# A minibinder interface with a RanBP2-type domain-containing protein

The target was a RanBP2-type domain-containing protein from Gammaproteobacteria.

Target sequence: MRKLTTAPSIITINHYRNLLRSEGIDAFLRNEHLGSIVGEMPFQEVWPELWINNDLDYDRALQLIDAETLLQESPGEIWRCGNCGEDNEGQFAACWSCGLEN

Starting binder sequence: SFIADAKELLSIIDRTKPKNLKYLGEHIEVVMLDPVKKMKLSKKEKRQVLNIAYLMMRRVKRAGGDKELLRILEEVIREAKAQ

Structure prediction before any mutation:
């Protein structure tokens, strides 16, 4: 077993786990529920950890996570909603906040 | 807040390869469906969760229409409208 990474977002970590599993890498989470104090706990003390069972997968697993991160960082042109002022990713057909169609 | 988490999940869904979308169903349940069922939503939160769910459904349909994801998203919409 080997730790790959940690992040404050359980959504991001779970997505990476599922991505790795889809590529045949046996990945799992640890510490996803450590800490019990709601709203006052520093997030880094309860950050979930992403692990793999087979250490030979380490470099491949990191490459897959890095490639997925780059895809998420390359959206279409960001547009600002003229109605509510919220930023939207370029592929959004409507504002996520107020529903104004682009 | 669960709205911020839902927006993050929308961004992830929009950038997830079609073959990997099936792994996001439990995240939609935890991040959106459970809060909508268990919390009293403000008018703004109700509007935002509905808009996010509609955007997610549009992406899921374009990526092959995964039936389980669509079922979960339809339930989110139904529960949010019942608020």
């Amino acid at each position: 077993m080997r730790k790959l990474t940690t992040a404050p977002s359980i959504i991001t970590i779970n997505h990476y786990r599922n991505l790795l599993r889809s590529e045949g890498i046996d990945a799992f989470l640890r510490n996803e529920h450590l800490g019990s104090i709601v709203g006052e706990m520093p997030f880094q003390e309860v950050w979930p950890e992403l692990w793999i069972n087979n250490d030979l997968d380490y470099d491949r697993a990191l490459q897959l996570i890095d490639a997925e991160t780059l895809l998420q960082e390359s959206p279409g042109e960001i547009w600002r909603c003229g109605n509510c002022g919220e930023d939207n990713e370029g592929q959004f057909a409507a504002c996520w906040s107020c529903g104004l169609e682009n | 807040s669960f709205i911020a988490d839902a927006k993050e999940l929308l961004s992830i869904i929009d950038r997830t390869k079609p073959k990997n979308l099936k792994y996001l169903g439990e995240h939609i349940e935890v991040v959106m469906l459970d809060p909508v069922k268990k919390m009293k939503l403000s008018k703004k939160e109700k509007r935002q969760v509905l808009n996010i769910a509609y955007l997610m459904m549009r992406r899921v349909k374009r990526a092959g229409g995964d039936k389980e994801l669509l079922r979960i998203l339809e339930e989110v919409i139904r529960e949010a409208k019942a608020q």

All structures and binding effects described here were predicted by computation, and none was measured experimentally.

## Helix 3 and the target's Phe92–Ser97 loop

With R58Y introduced into the starting design, the binder's predicted affinity fell. Arg58, on binder helix 3, had rested against the target's Ala93. The tyrosine candidate could not be placed reliably on the target, so it was unclear whether losing the charge or adding a rigid ring mattered more.

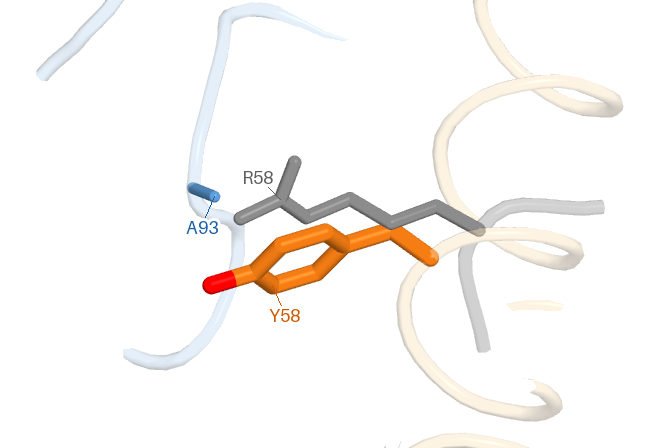
R58Y beside the target's Ala93, with the old side chain gray, the new one orange and the target blue. Dashes in these pictures mark polar contacts in a single prediction; the text goes by what most predictions agree on, which may be fewer bonds.

The Q48E mutation was predicted to reduce affinity sharply. The binder's Gln48 had lain against the target's Trp96 and Ser97, hydrogen-bonding to the serine. No dependable arrangement emerged for glutamate, which has a similar shape but lacks the amide's hydrogen-bond donor and brings a charge that may have been costly to bury.

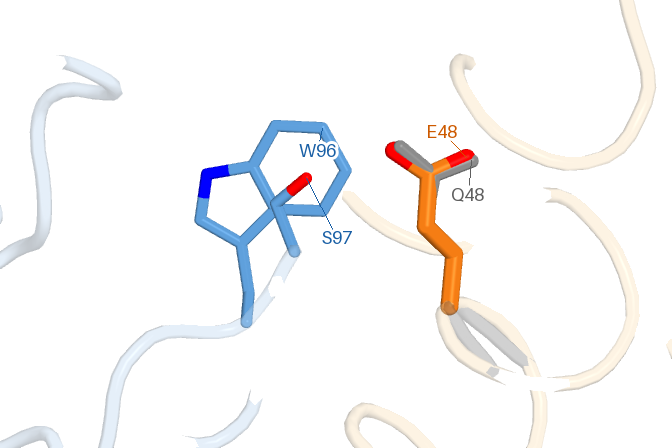
Q48E overlaid on the earlier pose, with the target's Trp96 and Ser97.

Carrying L55R, the binder formed a far weaker modelled interaction than the current lead, still the starting design. Its Leu55 had covered the target's Phe92, Ala93 and Trp96. Arginine left the binding geometry uncertain, plausibly because a long, charged side chain suited this nonpolar patch poorly.

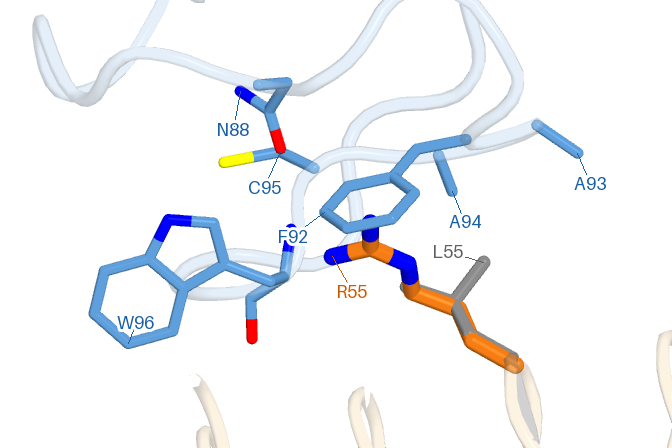
L55R overlaid on the earlier pose, with target residues including Phe92, Ala93 and Trp96.

## Contacts across the binder's helices

The computed consequence of K7E was greatly weakened binding. Lys7, on binder helix 1, had leaned on the target's Trp96, whereas glutamate had no trustworthy placement. Lysine can offer an aromatic ring both a hydrocarbon stretch and a positive charge, and a shorter, negative residue probably replaced neither.

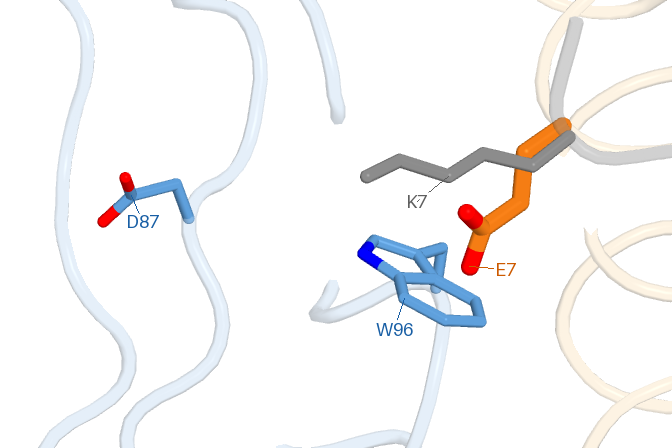
K7E overlaid on the earlier pose, with the target's Asp87 and Trp96.

With D14R introduced, predicted affinity fell steeply. Asp14, on binder helix 1, had touched and hydrogen-bonded to the target's Gln91 while sitting near the like-charged Glu89. Reversing the charge might have relieved that repulsion, yet no convincing complex resulted, suggesting that charge alone did not govern this site.

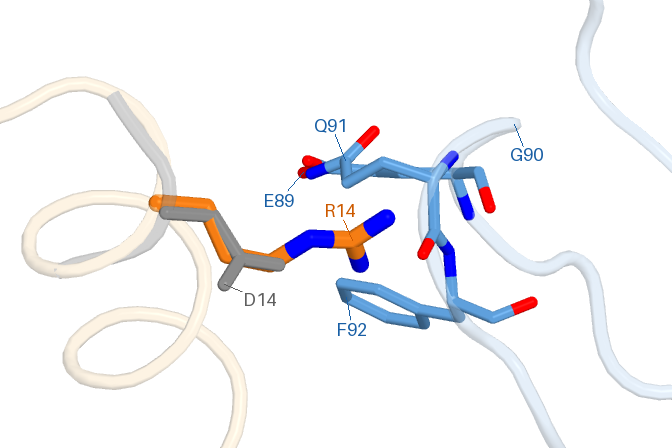
D14R overlaid on the earlier pose, with the target's Glu89, Gln91 and Phe92.

The L24K mutation reduced the modelled affinity. Leu24, on binder helix 2, had only grazed the target's His15, and the lysine candidate's position was unresolved. So faint a contact explained little, although exchanging a nonpolar side chain for a charged one may have disturbed local packing.

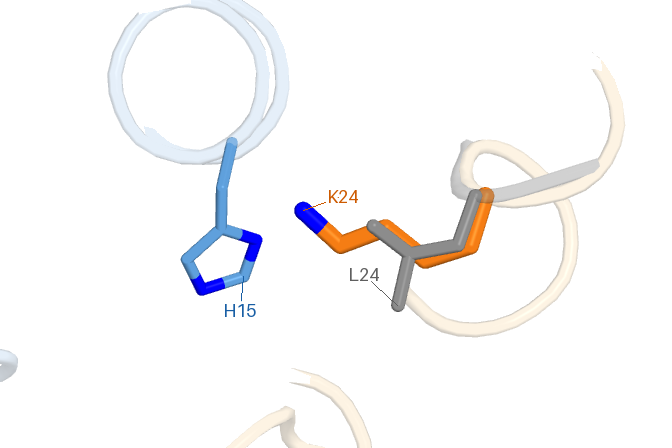
L24K overlaid on the earlier pose, with the target's His15.

Carrying N51L, the binder was predicted to interact far more weakly than the current lead. Asn51, on binder helix 3, had met the target's Trp96 and hydrogen-bonded to the backbone of its Ser97. Leucine's side chain cannot form that bond, a likely reason why this candidate lacked a well-defined binding mode.

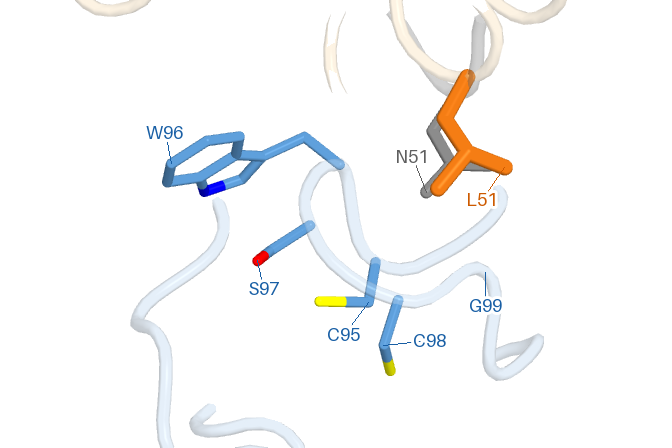
N51L with the target's Cys95 through Gly99.

## Helix 2 near the target's Ile11 and Asn18

The predicted consequence of V31F was essentially preserved binding. Valine and phenylalanine at this binder position both sat against the target's Ile11. The larger ring found no new partner, and the mutation was not carried forward.

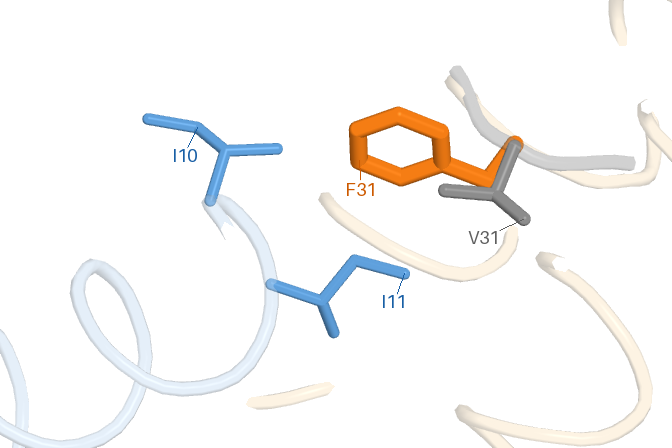
V31F with the target's Ile10 and Ile11.

With E26V introduced, computed affinity held roughly steady. Neither glutamate nor valine at binder position 26 made a lasting contact with the target, which probably explained the tolerance. The current lead stayed unchanged.

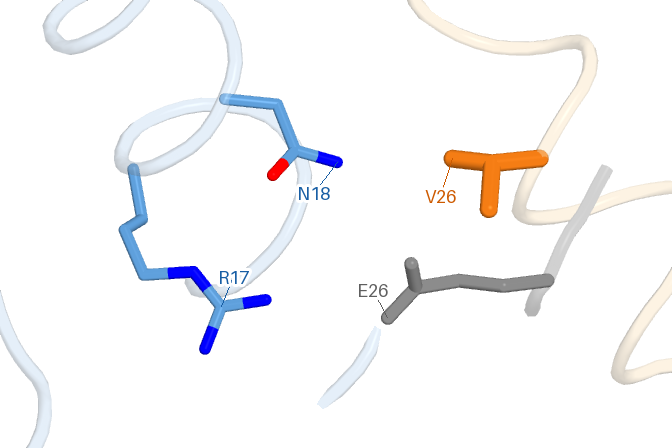
E26V with the target's Arg17 and Asn18.

## Around the target's Trp96 and Ser22

The K7L mutation was predicted to reduce affinity. Where the binder's Lys7 had contacted the target's Trp96, leucine could not be positioned with confidence. The loss was milder than with glutamate, but hydrocarbon alone apparently did not substitute for lysine's reach or charge.

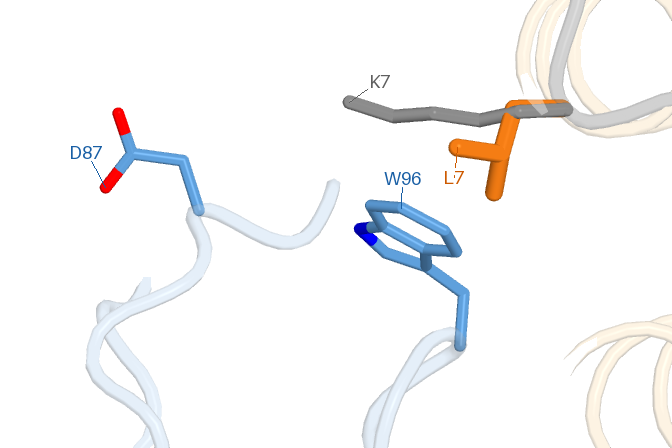
K7L overlaid on the earlier pose, with the target's Asp87 and Trp96.

Carrying K7W, the binder formed a much weaker predicted interaction than the current lead. Tryptophan might have stacked on the target's Trp96, but no reliable complex appeared. With acidic, aliphatic and aromatic replacements all disfavored, binder position 7 seemed to prefer a slender, flexible, positive side chain.

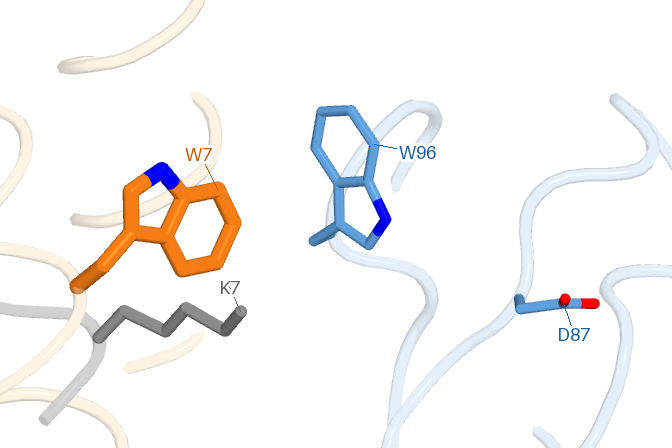
K7W with the target's Asp87 and Trp96.

The modelled consequence of Y23R was weakened binding. Tyr23, on binder helix 2, had lain against the target's Asn18 and Ser22, while the arginine candidate's placement remained doubtful. A flat ring may have covered this helical surface better than a mobile, charged chain.

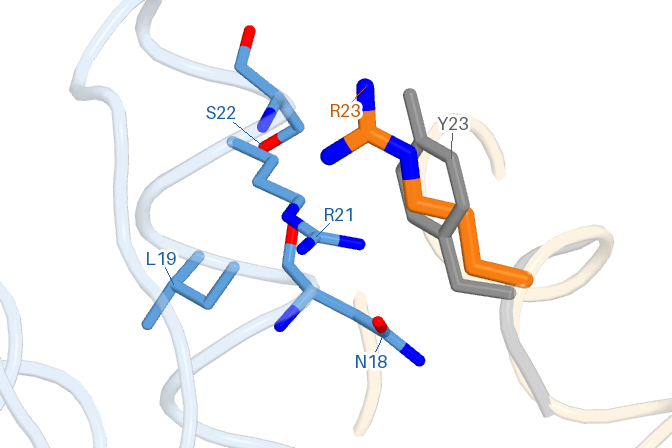
Y23R overlaid on the earlier pose, with target residues including Asn18 and Ser22.

## Helix 1 and its adjoining loop

With T16S introduced, predicted affinity rose, and this candidate became the current lead. The binder's loop residue Thr16 had brushed the target's His15 and Glu68, and serine also lightly reached Gln72. Elsewhere, the binder's Ile12 gained packing and a backbone hydrogen bond with the target's Gln72, while the binder's Arg15 gained a hydrogen bond to the backbone of the target's Ser74. Removing threonine's methyl group may have let this stretch settle closer.

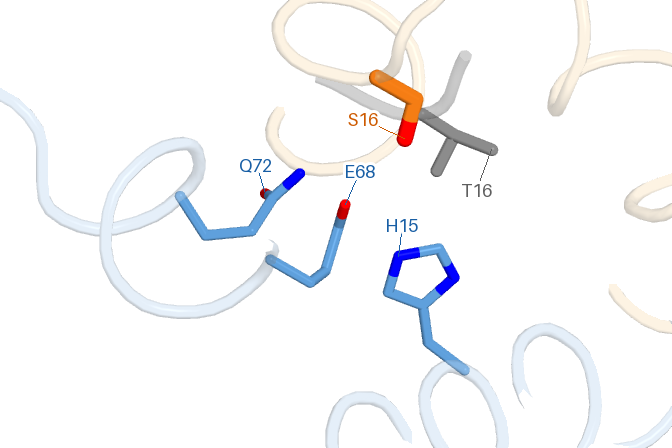
T16S with the target's His15, Glu68 and Gln72.

The D14M mutation greatly enhanced predicted affinity, making T16S/D14M the current lead. Like the aspartate before it, methionine contacted the target's Gln91 and Phe92, but its flexible, nonpolar chain probably suited the aromatic ring better and avoided repulsion from the target's Glu89. The binder's Arg15 exchanged its bond to the target's Ser74 for contact with Pro75, and the binder's Arg58 left the target's Ala93 for a salt bridge with Glu101. These shifts may also have contributed.

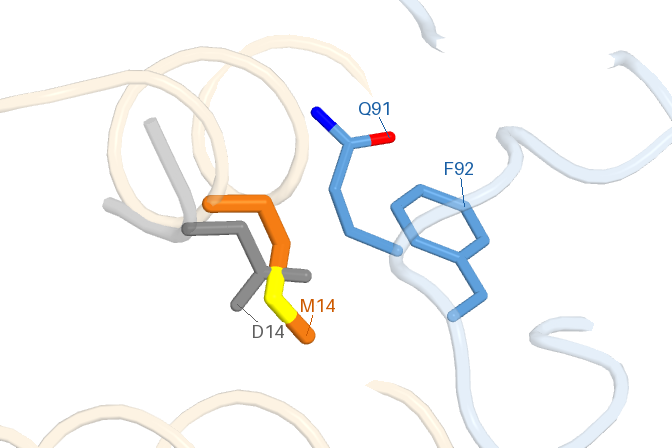
D14M with the target's Gln91 and Phe92.

Carrying I12V, the binder formed a weaker computed interaction than the current lead. Valine retained isoleucine's contacts with the target's His15 and Gln72 but lost the target's Ile11, as did the binder's His27. The binder's Ser16 gained a hydrogen bond to the target's His15, and the binder's Leu24 settled against that ring. These gains apparently did not offset the reduced coverage of Ile11, and isoleucine stayed.

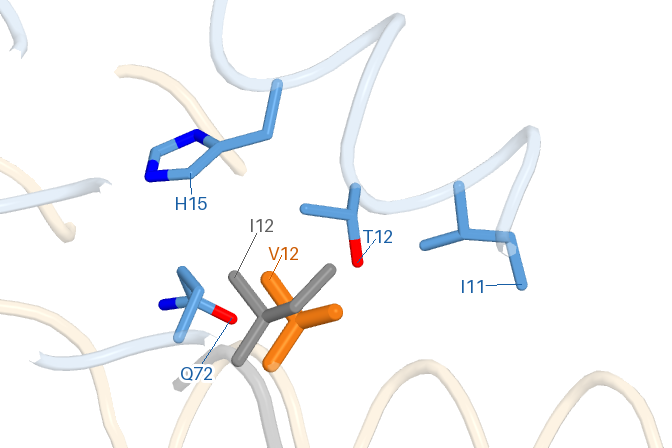
I12V with the target's Ile11, Thr12, His15 and Gln72.

## The target's His15, Ile11 and Phe92 surfaces

The predicted consequence of H27D was largely preserved binding. His27, on binder helix 2, had rested on the target's Ile11, Asn14 and His15, whereas aspartate merely skimmed Asn14, His15 and Asn18. Histidine's packing therefore seemed to add little net benefit. The mutation was not adopted.

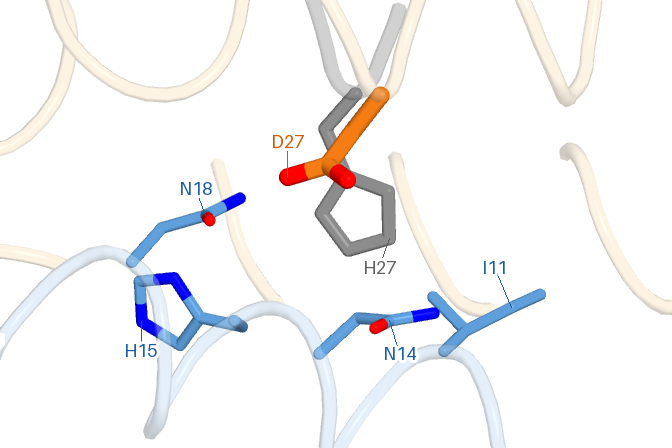
H27D with the target's Ile11, Asn14, His15 and Asn18.

With L24F introduced, modelled affinity rose, and T16S/D14M/L24F became the current lead. Phenylalanine pressed against the target's His15, which leucine had scarcely reached, although the binder's Ser16 lost a hydrogen bond to the target's Glu68. Together with the lysine result, this suggested that the site favored a broad nonpolar face against the histidine ring.

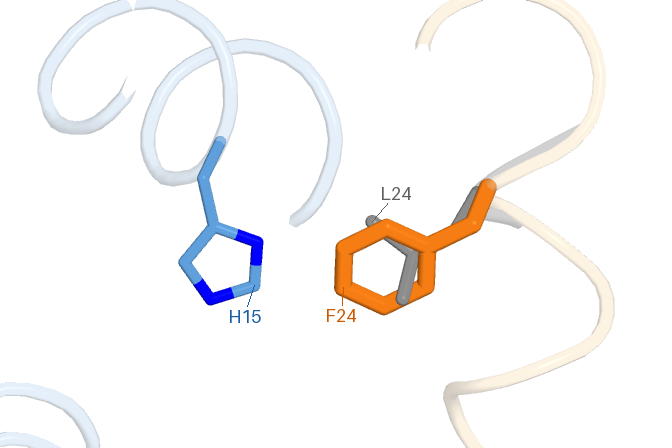
L24F with the target's His15.

The V31L mutation was about neutral for predicted affinity and was not retained. Leucine kept valine's contact with the target's Ile11, while the binder's Leu9 and His27 lost theirs, and His27 also left the target's His15. The contacts did not explain why these losses cost so little, but binder position 31 again tolerated a larger nonpolar residue.

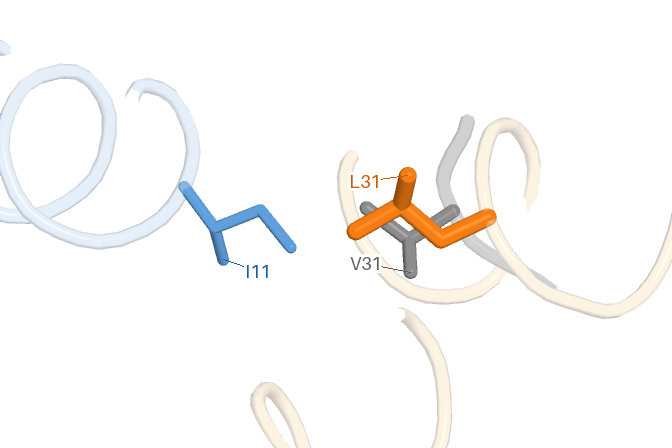
V31L with the target's Ile11.

Carrying M14L, the binder was predicted to interact more weakly than the current lead, so methionine stayed. Both side chains lay against the target's Gln91 and Phe92, leaving the difference unexplained by contacts. Unbranched methionine may have conformed to this surface more closely than branched leucine.

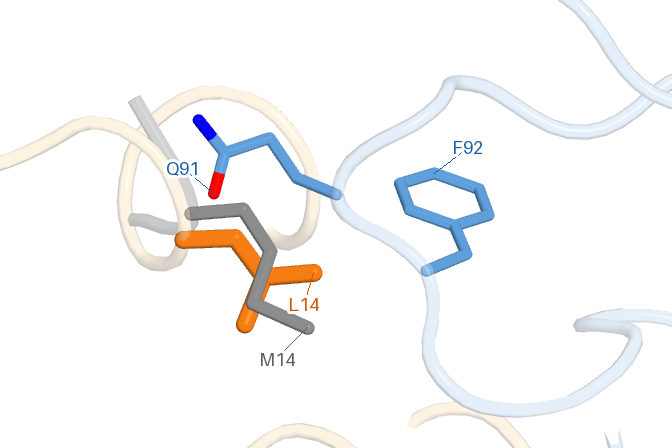
M14L with the target's Gln91 and Phe92.

## The whole interface

The best design overall carried T16S/D14M/L24F. It had a confidently modelled interface and was predicted to bind far better than the starting design.

Final binder sequence: SFIADAKELLSIIMRSKPKNLKYFGEHIEVVMLDPVKKMKLSKKEKRQVLNIAYLMMRRVKRAGGDKELLRILEEVIREAKAQ

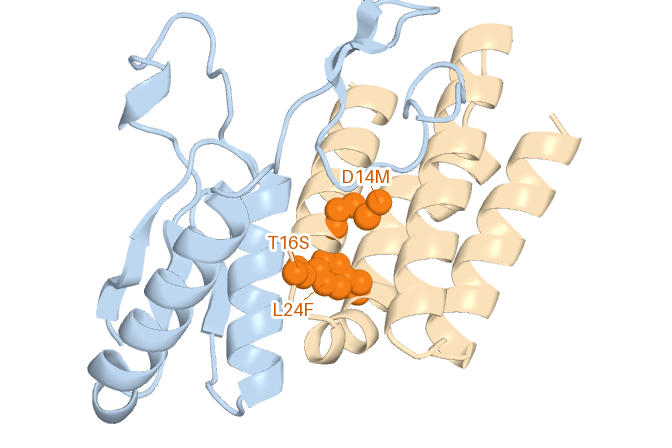
The final complex, with the target pale blue, the binder pale orange and side chains that differ from the start as orange spheres.

Along the target's Gln91–Ser97 loop, the predictions favored flexible, nonpolar methionine at binder position 14, leucine at 55, lysine at 7 and hydrogen-bonding amides at 48 and 51. Along the target helix bearing Ile11 and His15, they favored isoleucine's full length at binder position 12 and aromatic rings at 23 and 24. A small serine was preferred at binder position 16, near the target's Gln72. Binder positions 26, 27 and 31 tolerated the replacements tried.

The predictions argued against introducing charge at binder positions 23, 24, 48 or 55, removing the amide at 51, or shortening the side chain at 12. They also disfavored glutamate, leucine or tryptophan at 7, tyrosine at 58, and aspartate, arginine or leucine in place of methionine at 14. Overall, they favored closely fitted nonpolar contact with the target's Phe92 and His15, with the hydrogen bonds to its Ser97 kept intact.